The starting design is a 73-residue minibinder that lays two helices against a flavodoxin family protein.

Target: MINKKVLILFAHPSQHRSEVNAPLFKAANTVEGVTCVDLYAEYPHFNINIDREQQRLRDHDVVIFQFPLYWYSTPAILKEWQDLVLEYGFAYGSEGTELHGKTLLCVLSAGGKEEAYKAEGYNHFTIRELLAPIEQMSALTGMNYIAPLALFGSRTAQEENRIDQHVERYKTLLNALVSDTLDIEAAASLIKLNSALPQLIKEAS

Starting binder: MFKSPEDERRYRALQELHSEVAREIRRATRITMFLEATGGPEEALERYRAERRAAREIYRSIWQMMEELERRR

The two are predicted to dock like this:
């Protein structure tokens, strides 16, 4: 059952106050083959342990950045993590091949409604276009980047009873990643996984 | 919680120094990325990569000192 190991880098400044991200993080902790790291809890002063983080990357096949979208980007600790951990000679450069072939994806919540994240919408860009810096970082480090799993309208998701469905989607995604049954090539071509996710799961023997 | 106020003060001082060294690592990284993007001289690139490595070793040493204090908690 466990064919791939999944590392989740959870970056929410206040985990216990997130109606969306906390349930996802708790659910992820129930999936065998998944390692969950709460970056703000582990490094409340941004004192990232570079050696530990690099070893976490070496030990896993899939990396997930899990975060709320803040000003169309990640929370600050994920930028600090990238700046310190993704070193020349480890993550990039002629001898920096430790991340080659791993899969990277984002699991995020956004305050705006889904229709805002289109060319004609309030924000003018799809969710995938807003994540382009992370997609380019994946390319530089030799990782296979796939479309994000996103929860839109996060401020109303609890009262609209959308959290449970989203949690189930996340567990479905994690199980497919761990069992290596997700169609990575198809997932890479999408704007977002969301409702497409069931069609991306290959039948395992 | 640390057992002595002195250990707590030492730990906090180490955290601050650790953050200062992290800024030096980021500075060296930005300079190397600029040199890579502009095709800068190989000698300059090697120099700033070496500066980053040196700062990285100091960063590691500070972490080890912080870990030692944590074992005394």
């Amino acid at each position: 059952m466990i064919n791939k190991k999944v590392l989740i880098l959870f970056a929410h400044p206040s985990q216990h106050r997130s109606e969306v991200n906390a349930p996802l993080f708790k659910a992820a902790n129930t999936v065998e083959g998944v390692t969950c790291v709460d970056l703000y809890a582990e490094y409340p002063h941004f004192n990232i342990n570079i050696d530990r983080e690099q070893q976490r990357l070496r030990d896993h096949d899939v990396v997930i950045f899990q975060f709320p979208l803040y000003w169309y980007s990640t929370p600050a600790i994920l930028k600090e993590w990238q700046d310190l951990v993704l070193e020349y000679g480890f993550a990039y450069g002629s001898e920096g091949t430790e991340l080659h072939g791993k899969t990277l994806l984002c699991v995020l919540s956004a305050g705006g409604k889904e229709e805002a994240y289109k060319a004609e919408g309030y924000n003018h860009f799809t969710i995938r276009e807003l994540l382009a810096p992370i997609e380019q970082m994946s390319a530089l480090t030799g990782m296979n980047y796939i479309a994000p799993l996103a929860l839109f309208g996060s401020r109303t998701a609890q009262e609209e009873n959308r959290i449970d469905q989203h949690v189930e989607r996340y567990k479905t995604l994690l199980n497919a990643l761990v069992s290596d049954t997700l169609d990575i090539e198809a997932a890479a071509s999408l704007i977002k996984l969301n409702s497409a996710l069931p069609q991306l799961i290959k039948e395992a023997s | 919680m640390f057992k002595s106020p002195e250990d707590e003060r030492r730990y906090r001082a180490l955290q601050e120094l650790h953050s200062e060294v992290a800024r030096e690592i980021r500075r060296a990284t930005r300079i190397t990325m600029f040199l890579e993007a502009t095709g800068g001289p190989e000698e300059a690139l090697e120099r700033y990569r070496a500066e980053r490595r040196a700062a990285r070793e100091i960063y590691r040493s500070i972490w080890q000192m912080m870990e030692e204090l944590e074992r005394r908690r």

The binder's first helix sets A22 and I25 against the target's L84. Its second reaches a target loop with Y59 and W63, and offers arginines to the target's acidic D51 and E87. All structures and binding effects here are a prediction model's informed guesses, not measurements. Each design is compared with the reference, the best design so far.

What happens with R49L and Y59F together? Binder R49 hydrogen-bonds to target Y88, while Y59 rests against target I48 and I50 and hydrogen-bonds to the I48 backbone.

Result: Predicted affinity is lower, so the start remains the reference. L49 still touches Y88 and F59 touches I50, but neither side chain can hydrogen-bond. The missing tyrosine hydroxyl is a plausible cause, though the swaps are not separated here.

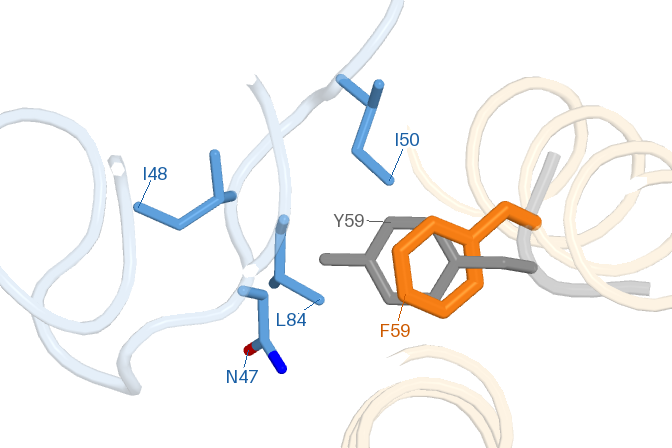
Y59F beside target I48 and I50, with the old side chain gray, the new one orange and target residues blue. In every panel, a dashed line is a polar contact in that particular model; the text goes by what most predictions agree on, which may be fewer bonds.

How about A22L with R60E? Binder A22 sits against target L84, and R60 forms a salt bridge with target D51.

Result: Computed binding goes down, and both swaps are dropped. L22 reaches target N47 as well as L84, while E60 puts a negative charge beside D51. Repulsion probably hurts, and the bulkier leucine may contribute.

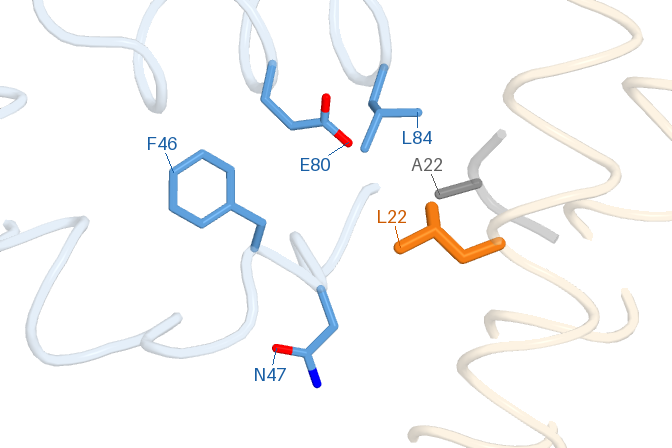
A22L among target F46, N47, E80 and L84.

What does R49I do? The binder's arginine lies along target Y88 and hydrogen-bonds to it.

Result: Predicted affinity is about the same, and the reference stays. I49 keeps touching Y88, while binder T32 and M33 gain contact with target Y88 and Y92, respectively. The hydrogen bond seems dispensable, which points toward Y59F as the problem in the first design.

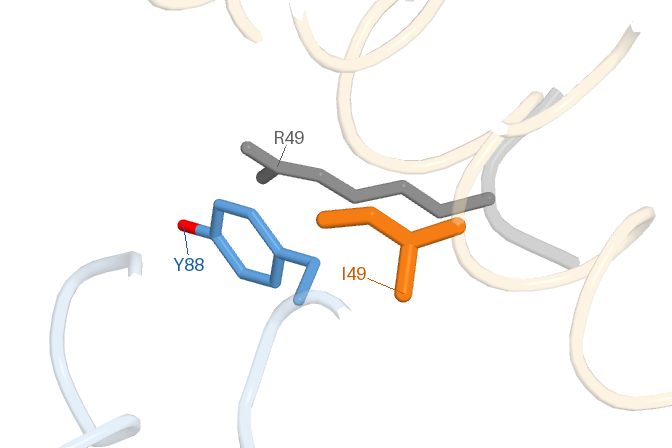
R49I next to target Y88.

And R56P? Binder R56 leans on target I50, forms salt bridges with D51 and E87, and hydrogen-bonds to Q54.

Result: The design is predicted to bind far more weakly and is discarded. The binder sits differently, with P56 against target L84. Proline removes the charge and lacks the backbone NH a helix relies on, so it probably disturbs both contacts and shape.

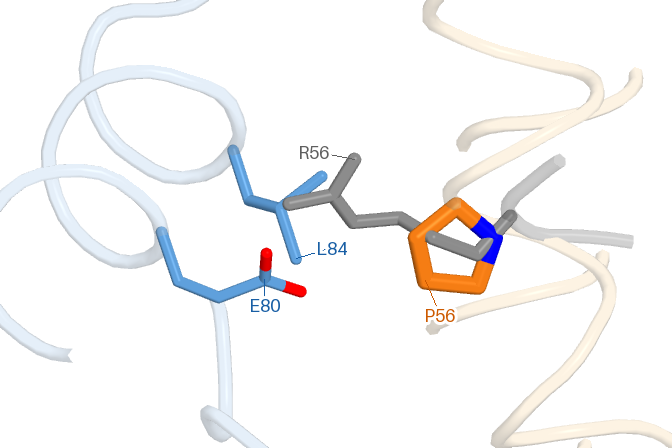
R56P near target E80 and L84, with the old binder overlaid on the new pose.

What comes of pairing E36Y with R56I? Binder E36 only grazes target Y88 and Y92, whereas R56 bridges target D51 and E87.

Result: The predicted effect is strongly negative, and neither swap stays. The binder cannot be placed reliably, so there are no new contacts to read. Short, branched isoleucine may fail to replace arginine's reach and polar bonds, but E36Y could share the blame.

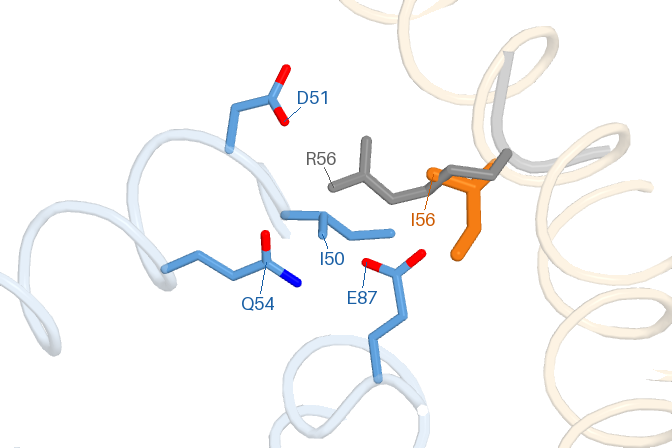
R56I with target I50, D51, Q54 and E87.

How does A22V fare? The binder's alanine meets target L84 with just a methyl group.

Result: Computed binding goes down sharply, so alanine stays. V22 still touches L84, but binder Q15 loses target H45 and R56 no longer rests against target E87. Valine's branch near the backbone may crowd the site or strain the helix, though the contacts hardly explain so large a drop.

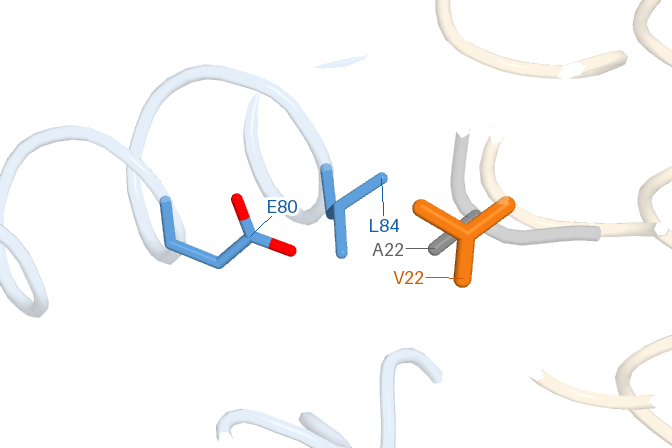
A22V beside target E80 and L84.

What about R60L? This replaces a binder arginine that is salt-bridged to target D51.

Result: Predicted affinity falls, and the reference holds. L60 scarcely reaches D51. Together with the earlier glutamate, this suggests that positive charge is useful here.

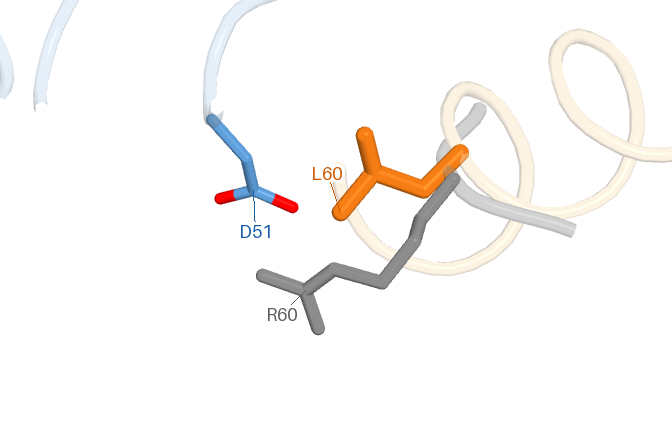
R60L opposite target D51.

What follows from Y59Q? The binder's tyrosine lays its ring on target I48 and I50 and bonds to the I48 backbone.

Result: This design is predicted to bind more weakly, so Y59 stays. Q59 keeps the backbone hydrogen bond but loses the nonpolar contacts, and the first helix's contacts rearrange. Phenylalanine offers the ring and glutamine the bond, but the site appears to want both.

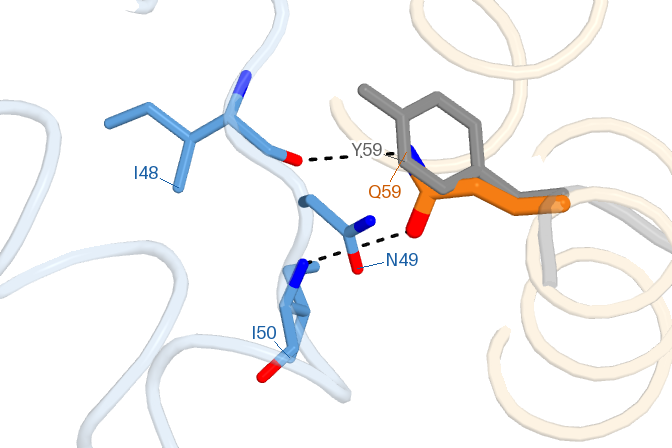
Y59Q near target I48, N49 and I50, with the old binder overlaid on the new pose.

Where does W63Q lead? The binder's tryptophan spreads across target Y43, N47 and N49.

Result: Predicted affinity is higher, and this becomes the reference. Q63 touches only N49, but its binder neighbours engage: S19 hydrogen-bonds to N47, M66 settles against N47, and E67 hydrogen-bonds to N49. A smaller, polar side chain may let the helices fit this asparagine-bearing loop better.

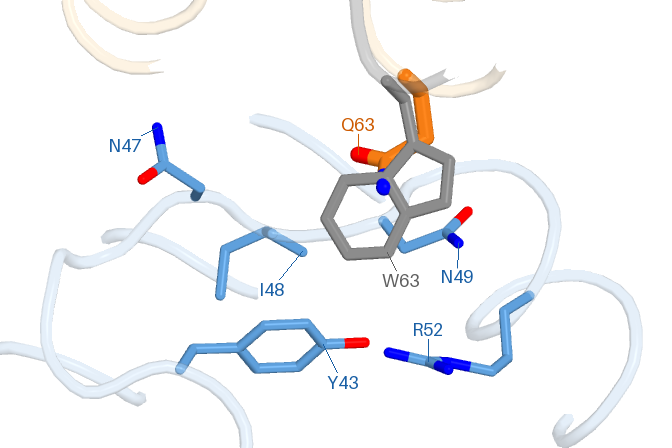
W63Q among target Y43, N47, I48, N49 and R52.

What do H18N and M33K do together? In the new reference, binder H18 touches and hydrogen-bonds to target N47, while M33 just brushes target Y92.

Result: The predicted effect is negative, and neither is kept. K33 lies against Y92 and N18 still touches N47, but the hydrogen bonds to N47 from binder positions 18 and 19 disappear. Asparagine may be too short to bond from here.

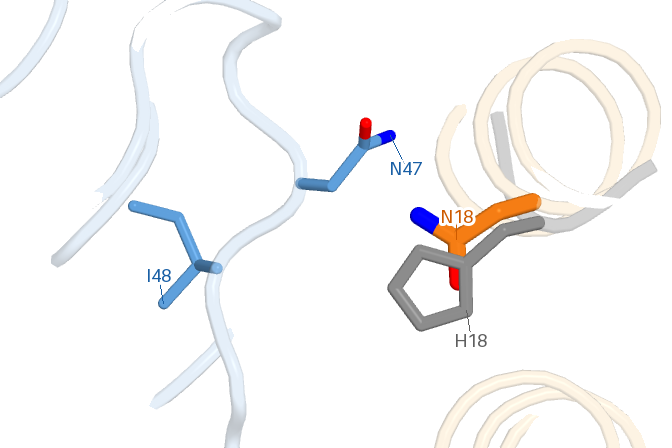
H18N beside target N47 and I48.

How about R56K with Q63F? Binder R56 contacts target I50 and pairs with D51 and E87, and Q63 touches target N49.

Result: Computed binding goes down, leaving the reference unchanged. K56 keeps the salt bridges and bonds to target Q54, but loses I50. F63 touches N49, whose hydrogen bond to binder E67 vanishes. Either the lost I50 contact or the return of an aromatic ring at 63 could be responsible.

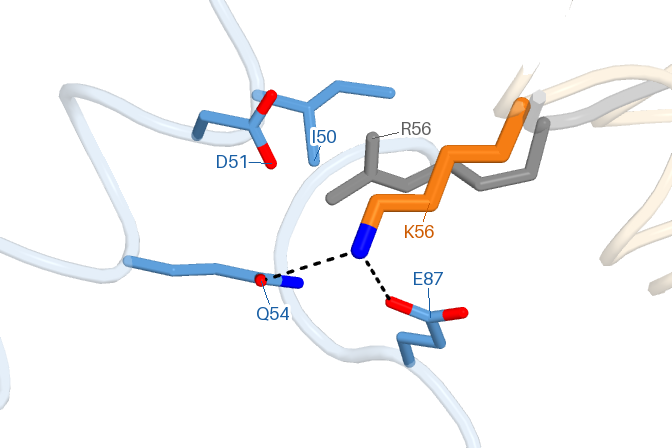
R56K among target I50, D51, Q54 and E87.

What is the effect of S19L? The binder's serine hydrogen-bonds to target N47.

Result: The design is predicted to bind more tightly, and S19L joins W63Q in the reference. L19 nestles against target F46 and N47, while binder Q15 picks up a hydrogen bond to N47. Covering the nonpolar phenylalanine probably outweighs losing serine's bond.

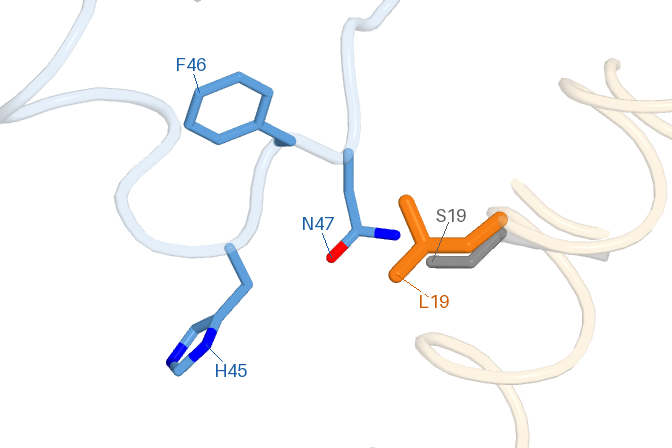
S19L beside target H45, F46 and N47.

What if R49I comes with R52M? Binder R49 hydrogen-bonds to target Y88, and binder R52 forms a salt bridge with target E87.

Result: Computed binding is essentially unchanged, and the swaps are not carried forward. I49, M52 and binder T32 all gather against Y88. Nonpolar contact with that ring may offset the lost polar bonds.

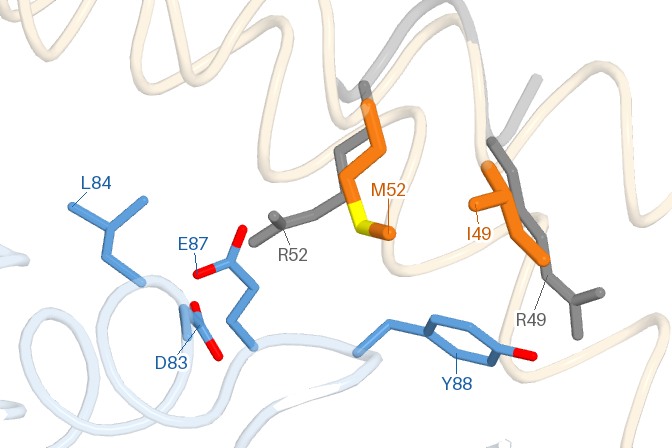
R52M and R49I with target D83, L84, E87 and Y88.

How do H18Q and R56Y play out? Binder H18 bonds to target N47, while R56 touches target I50 and bridges D51 and E87.

Result: The predicted effect is positive, and both swaps enter the reference. Q18 keeps the N47 hydrogen bond. Y56 gives up the salt bridges but lies against I50 and E87 and hydrogen-bonds to the backbone of target L84, a residue that binder Y59 now touches too. Tyrosine, like arginine, combines I50 contact with a polar tip, which may be what this position needs. Neither swap can be credited alone.

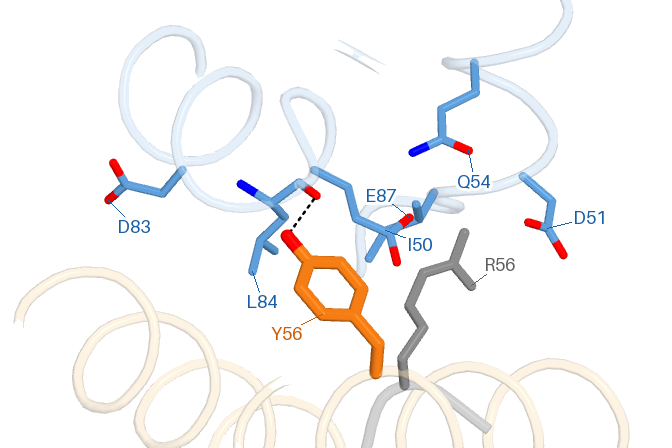
R56Y surrounded by target I50, D51, Q54, D83, L84 and E87.

What does Q15Y change? Binder Q15 rests against target N47 and hydrogen-bonds to it through its own backbone.

Result: Predicted affinity is far lower, and the swap is dropped. Y15 touches target H45 and N47, but the backbone bond is gone and binder M66 loses N47. The larger ring may push the binder away from the loop.

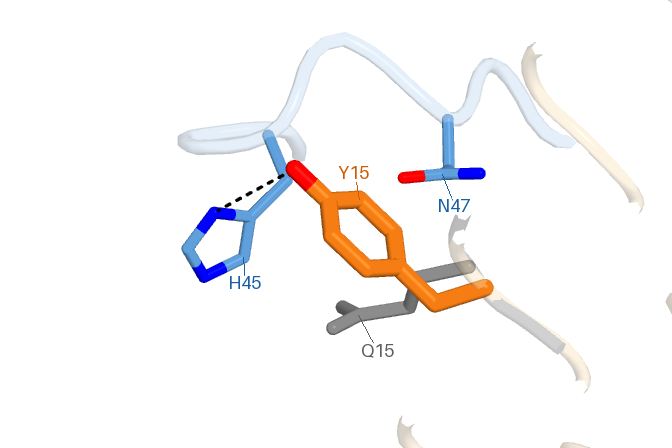
Q15Y beside target H45 and N47.

The best design overall carries H18Q, S19L, R56Y and W63Q. It is predicted to bind far more tightly than the start, with a confidently modelled interface.

Final binder: MFKSPEDERRYRALQELQLEVAREIRRATRITMFLEATGGPEEALERYRAERRAAYEIYRSIQQMMEELERRR

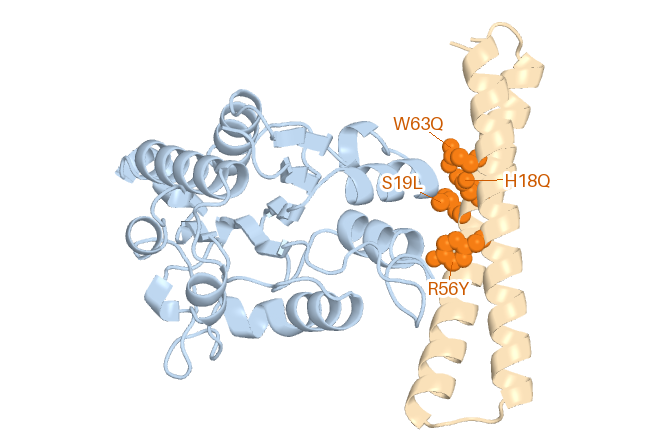
The final complex, with the target pale blue, the binder pale orange and the side chains changed by H18Q, S19L, R56Y and W63Q as orange spheres.

The predictions favor a binder that covers the target's nonpolar I48, I50 and L84 while bonding to nearby backbone, as tyrosines at binder positions 56 and 59 do. Along the target's loop, they favor leucine at binder 19 against F46 and glutamines at 15, 18 and 63 around N47 and N49, supported by binder M66 and E67. Binder A22, which joins I25 against target L84, seems best left small, and binder R26 and R60 supply positive charge for the target's acids. Binder positions 49 and 52 tolerate isoleucine and methionine beside target Y88.

On the binder, the predictions argue against bulky rings at 15 and probably 63, valine at 22, proline and possibly isoleucine at 56, losing the positive charge at 60, and giving up either the ring or the hydroxyl at 59.